Scientist: The target is a DUF2267 domain-containing protein from Rhizobium, possibly just one domain of it.
Target: MNFIPSQTFSDSAHQAETWVVELSEYLHCERNEAYECLRSVLHALRDSMSQKAMADFSAHLPPLIRGLFYENWRPEHTQPCSNRMAFLASVGTRSVRLNDIGVEQATQNVFKLLDHRLSPPAIKKVKLAMNPSLGSLWPERPRQSNSAA
Starting nanobody, numbered sequentially along its chain: QVQLVESGGGLVQTGGSLRLSCAASGRTFDLYSMGWFRQAPGKEREFVSSIGAISGTTFYANSVKGRFTISRDNAKNTVYLQMNSLKAEDTAVYYCAASGHYSRGGMPESRVNYWGQGTQVTVSS

Predicted structure:
């Protein structure tokens, strides 16, 4: 079968699970904890974006990760974050599990996950939608996928 | 059910090399941490090596560090163990293992979800 335009539910679940597994390996934590970190950071990111930025960015997410991104979304609660501390505070209010992992560590590793999984155009759109003061939350250099470095 | 089938065991001289393979059934292979355990006659099964599902993070028992290398090929649903500089003490039945849990510092036997049938490795002096 070579023309299915979208993934089946089983394929979508598998793809989303690979994101959670990867994050759990970055954080050295259980997968349910990684899921909560991913959810919290995506929601803080979503609520810091305009609706146009959300639509542009979320189009690059796997279907179930996109569903997670929009979960419980209330457009009237959108507020651009003015600085790094405000963004991390927003992440921290979304789950008490982040107290054990560390809000900054969880956030940085979700951005590492995004940097690994998304295409350069998708990464550019997220970075353009964010306050420049958040740049230090991203990995500082390109990854080498086919080298030992 | 996930099935794991080991191959590549055999007889080899001290100082020799051997490469074990473990073929996994199912499309969820890339969700499992994979590992190798071994059991020598009269001894308990012991951890040898593991590799993370996605990050590729590897762990090795101290007795095999520097001599054994674990790798995985998700396109082929296969995990490998390259065993170099083999010693008589490496003689054992080697088991492939799959775990859906994150394992800090290795793979605990209690966290293994699926086991292979085992393949015999015999190192003769």
Where is the site?

Colleague: On a mostly helical, acid-rich surface running from target Ser10 to Arg31, with a loop at His28 to Glu30 and Arg117 nearby. All structures and binding effects here are computed predictions, not experimental findings.

Scientist: The first mutant is Tyr102Asp in CDR3, where the tyrosine rests against target Glu25. What happens?

Colleague: Predicted affinity is about unchanged, so the start remains the running best. The aspartate sits near the like-charged target Glu30, while binder Arg104 trades packing on target His28 for a salt bridge to Glu30. Gains and losses may cancel.

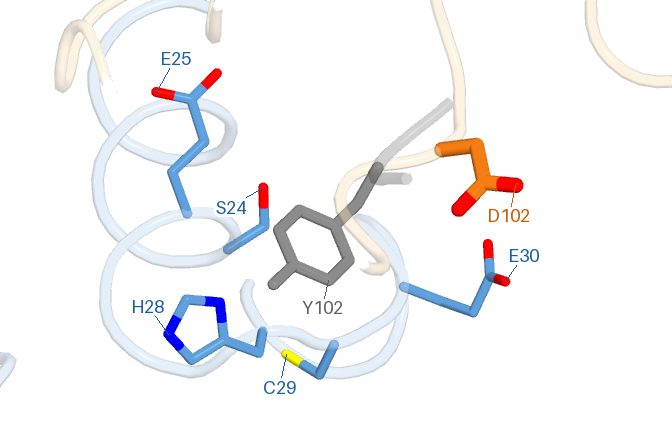
Tyr102Asp near target Glu25, His28 and Glu30, with the old side chain gray, the new one orange and target residues blue. Dashes in these pictures mark polar contacts in a single prediction; the text goes by what most predictions agree on, which may be fewer bonds.

Scientist: And His101Lys? That CDR3 histidine only grazes target Glu30 and Arg31.

Colleague: It is predicted to be tolerated, without gain. The lysine finds no lasting contact, so a positive charge here seems to add little.

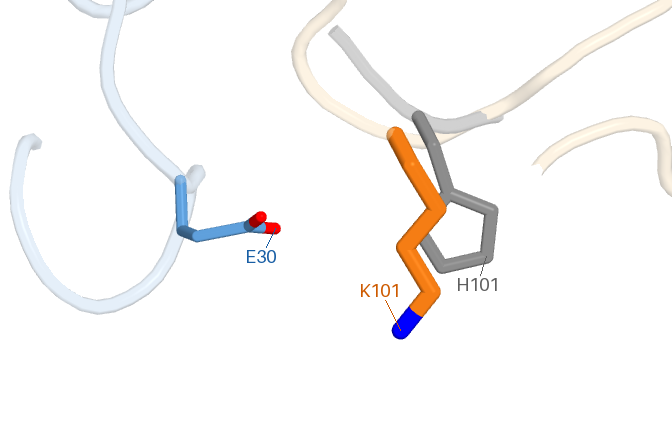
His101Lys with target Glu30.

Scientist: In CDR2, Ile54 lies against target Thr18, Val21 and Glu22, and its backbone hydrogen-bonds to Glu25. What about Ile54Asp?

Colleague: Predicted affinity falls sharply, and the mutant has no reliable placement on the target. A short, acidic side chain probably sacrifices the packing and repels both glutamates.

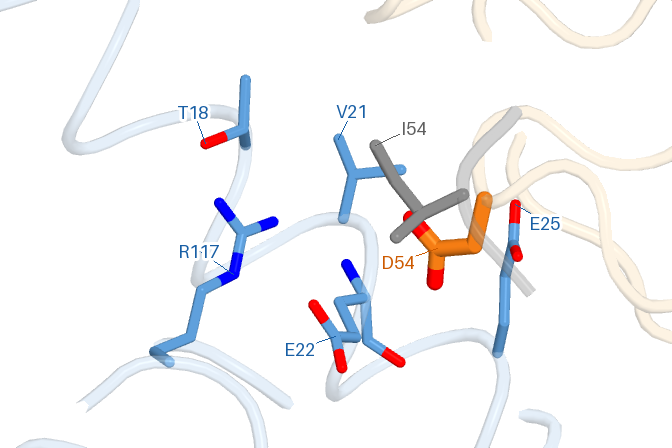
Ile54Asp laid onto the earlier design's pose, with target Thr18, Val21, Glu22 and Glu25.

Scientist: Gly100 in CDR3 hydrogen-bonds through its backbone to target Arg31. How does Gly100Ala fare?

Colleague: The predicted effect is neutral. The bond persists, and there is apparently room for a methyl group but no reward for it.

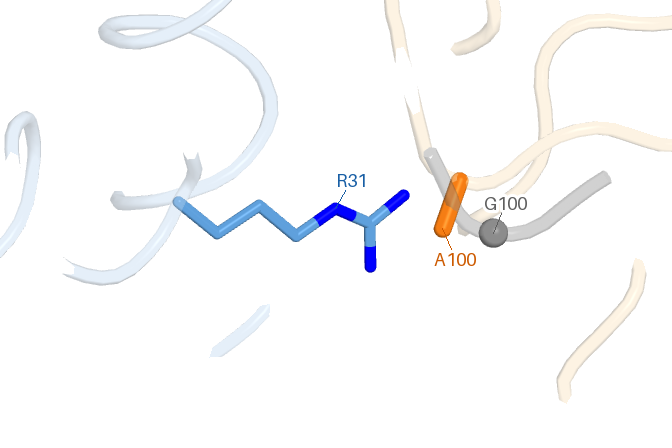
Gly100Ala with target Arg31.

Scientist: Arg27Asp reverses a charge in CDR1, where the arginine just brushes target His14.

Colleague: Predicted affinity holds steady. The aspartate is equally peripheral, which may be why charge matters little here at this stage.

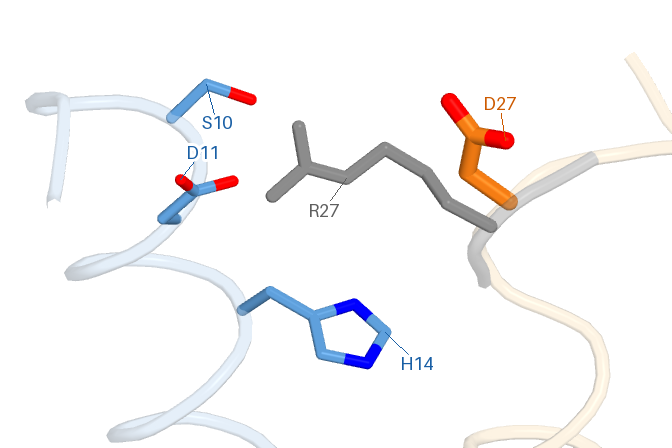
Arg27Asp with target Ser10, Asp11 and His14.

Scientist: What about Thr28Ser with Tyr102Arg? The CDR1 threonine hardly meets target His14, and the tyrosine leans on Glu25.

Colleague: The pair is predicted to be damaging, and the binding pose becomes uncertain. With no dependable contacts to examine, neither substitution can be singled out. The start is still the running best.

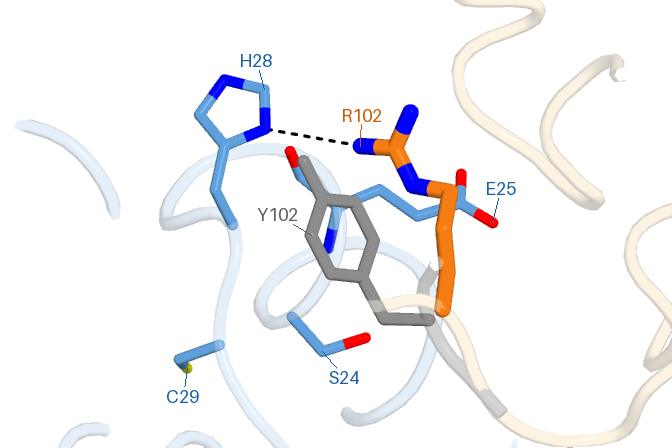
Tyr102Arg with target Ser24, Glu25, His28 and Cys29.

Scientist: Ile54Arg also replaces the isoleucine covering target Thr18, Val21 and Glu22. What does it do?

Colleague: Predicted affinity rises, making this the running best. Arginine keeps that packing and the backbone bond to Glu25, despite approaching the positive target Arg117. Its long stem probably stands in for isoleucine while its charge suits the acidic surroundings, although no salt bridge appears.

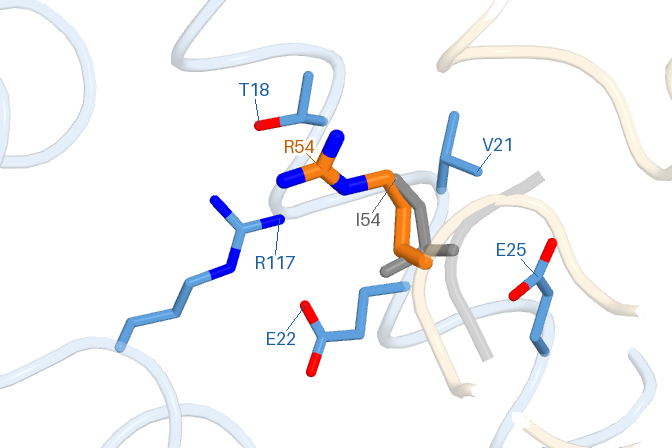
Ile54Arg with target Thr18, Val21, Glu22, Glu25 and Arg117.

Scientist: Next door, binder Ala53 makes a backbone hydrogen bond to target Glu25. What if Ala53Leu is added?

Colleague: The predicted effect is strongly negative, and no credible pose emerges. With the backbone so close to the target helix, leucine likely has no room.

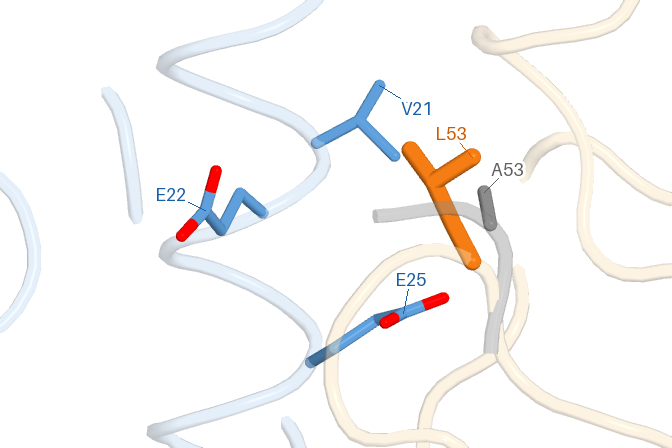
Ala53Leu with target Val21, Glu22 and Glu25.

Scientist: And Arg104Gln, at the CDR3 arginine lying against target His28?

Colleague: It is predicted to be tolerated, but the running best stands. Glutamine lies against His28 too, suggesting that this contact needs no charge.

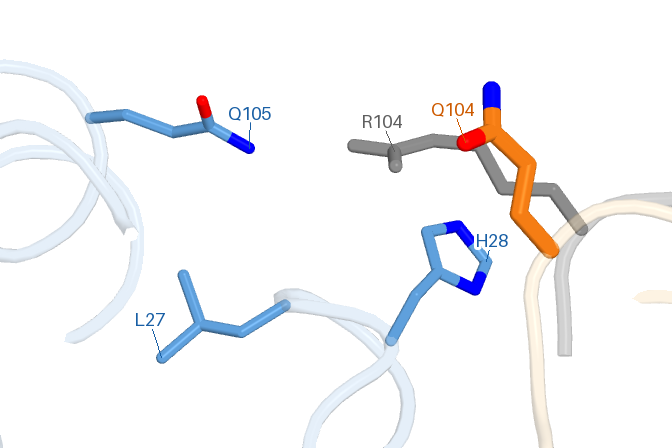
Arg104Gln with target Leu27 and His28.

Scientist: Take Ser55Thr with His101Phe. The CDR2 serine hydrogen-bonds to target Glu25 through backbone and side chain, and touches Glu25 and Tyr26. The histidine only skims Glu30.

Colleague: Together they are predicted to be advantageous, and both enter the running best. Threonine retains a hydroxyl and the serine's contacts, phenylalanine settles against target Glu30, and binder Arg27 gains a hydrogen bond to target Ser10. Fuller packing may help, but the credit cannot be divided.

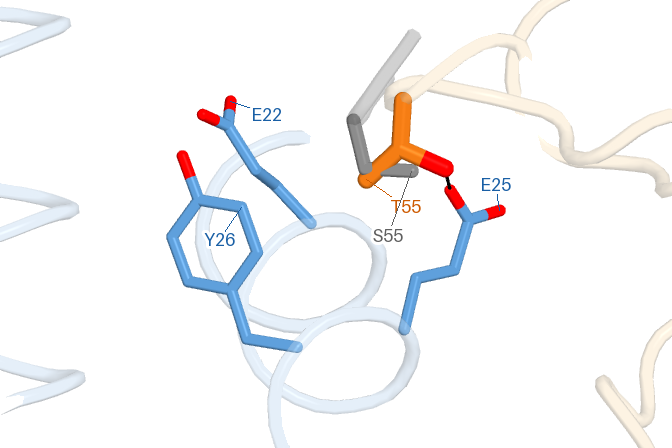
Ser55Thr with target Glu22, Glu25 and Tyr26.

Scientist: How about Leu31Phe with Tyr102Gly? The CDR1 leucine contacts target His14, Glu17 and Thr18, with a backbone bond to Arg31. The tyrosine still rests on Glu25.

Colleague: Predicted affinity decreases, so neither is kept. Binder Phe31 reaches target Val21 but loses Thr18 and the Arg31 bond. Gly102 bonds through its backbone to target His28 and Cys29, binder Phe101 packs against both, and Arg104 bonds to the backbone of target Tyr26. Meanwhile, binder Gly100 loses its bond to target Arg31, and binder Arg27 a salt bridge to target Asp11. The rearrangement seems to cost more than it gains, though either substitution could be responsible.

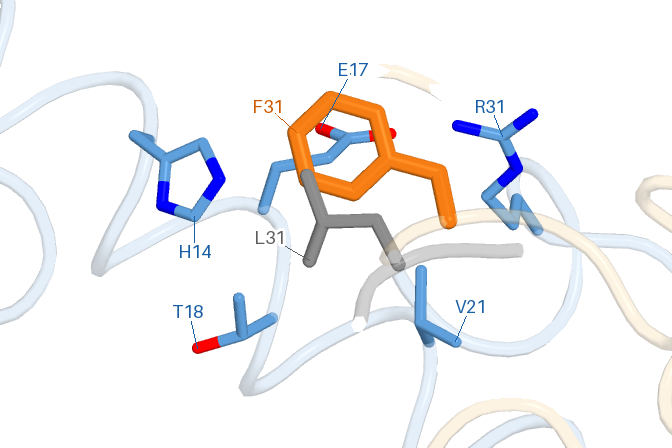
Leu31Phe with target His14, Glu17, Thr18, Val21 and Arg31.

Scientist: In CDR2, what about Gly52Val with Arg54Asn? The glycine scarcely reaches target Glu25, while the arginine spans Thr18, Val21 and Glu22.

Colleague: Predicted affinity falls steeply, leaving no trustworthy pose. Valine might crowd or distort the loop, and asparagine may be too short and polar to replace the packing. Their effects cannot be separated.

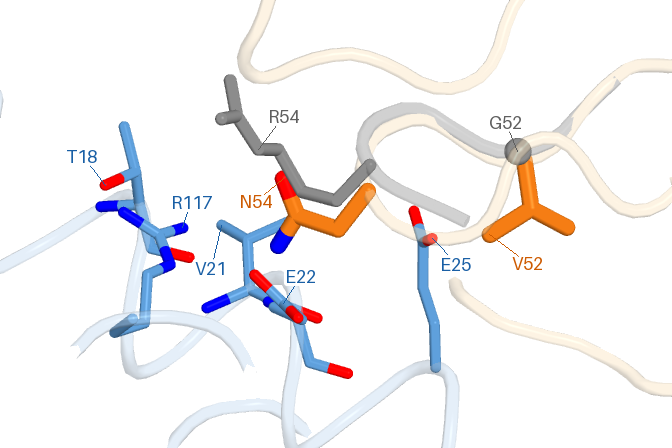
Gly52Val and Arg54Asn laid onto the earlier design's pose, with target Thr18, Val21, Glu22 and Glu25.

Scientist: Ala53His puts a polar ring on the alanine whose backbone meets target Glu25. How does that go?

Colleague: It is predicted to be severely damaging, again without a settled pose. Since leucine and histidine differ in polarity, their bulk is the likely common problem.

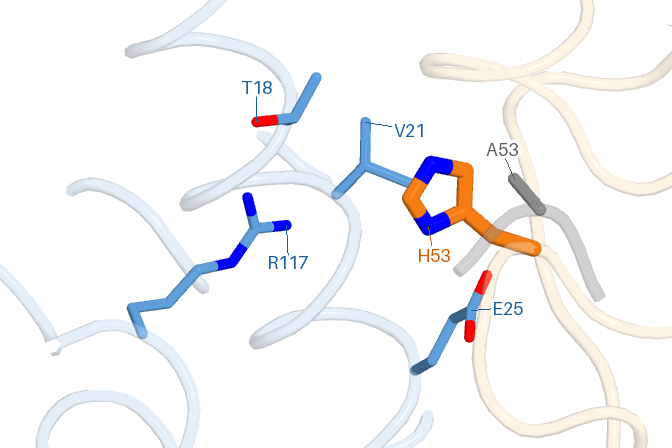
Ala53His with target Thr18, Val21, Glu25 and Arg117.

Scientist: Ser103 in CDR3 has no persistent target contact. What does Ser103Pro do?

Colleague: Predicted affinity increases, and this becomes the running best. Proline itself only grazes target His28, but binder Leu31 gains packing on target Val21, and Phe101 on target Cys29. Proline restricts the backbone, so it may hold the loop in a favorable shape.

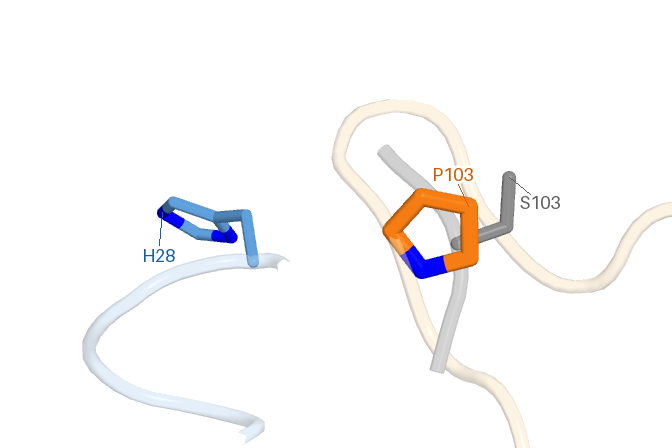
Ser103Pro with target His28.

Scientist: And Leu31Phe alone? The leucine now touches target His14, Glu17, Thr18 and Val21, with its backbone bonded to Arg31.

Colleague: The predicted effect is negative, so leucine stays. Phenylalanine keeps all the same partners, and the contacts do not explain the loss. The rigid ring may simply fit less well.

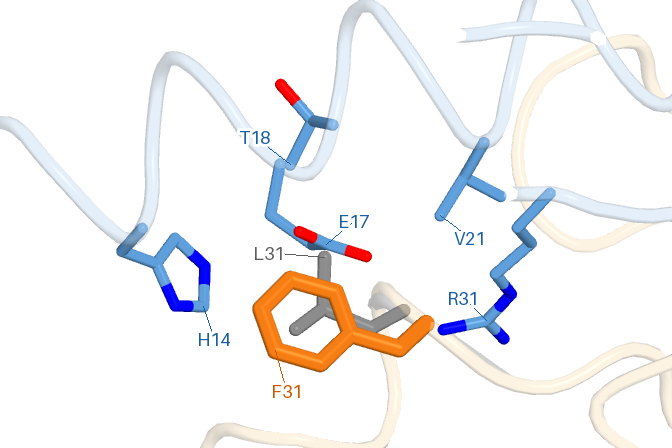
Leu31Phe with target His14, Glu17, Thr18, Val21 and Arg31.

Scientist: Which design is best overall?

Colleague: The one carrying Ile54Arg, Ser55Thr, His101Phe and Ser103Pro. Its predicted affinity is far above the start's, and its modelled interface is confident.
Final sequence: QVQLVESGGGLVQTGGSLRLSCAASGRTFDLYSMGWFRQAPGKEREFVSSIGARTGTTFYANSVKGRFTISRDNAKNTVYLQMNSLKAEDTAVYYCAASGFYPRGGMPESRVNYWGQGTQVTVSS

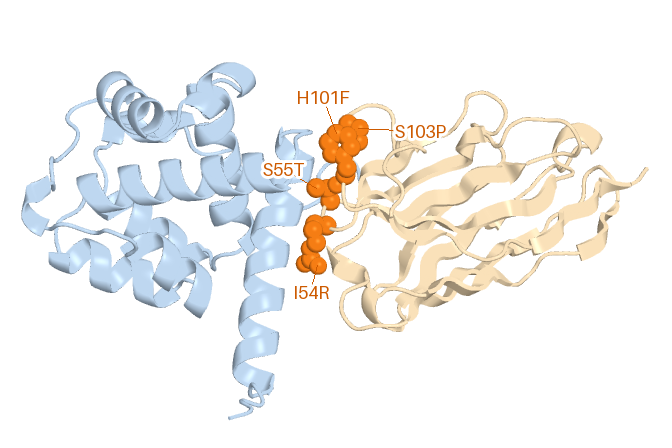
The final complex, with the target pale blue, the binder pale orange and side chains that differ from the start as orange spheres.

Scientist: So what does this target want from a binder?

Colleague: The predictions favor a CDR2 that grips target Glu25 with the backbone of binder residues 53 to 55 and a hydroxyl at 55. Position 53 should stay small, and 54 needs a side chain that covers target Thr18, Val21 and Glu22, with arginine preferred over isoleucine.

In CDR1, they favor leucine at 31 against the helix, flanked by Asp30 bonding to target His14 and Arg27 pairing with Asp11. In CDR3, they favor proline at 103 and, at least alongside Thr55, phenylalanine at 101 against target Cys29 and Glu30. Binder Gly100 holds target Arg31, Tyr102 rests on Glu25, Arg104 meets His28 and Arg111 pairs with Glu30, though 100, 102 and 104 each tolerate a substitution in earlier designs.

They argue against bulk at binder position 53, aspartate at 54 and phenylalanine at 31, and against the pairs Gly52Val with Arg54Asn and Thr28Ser with Tyr102Arg.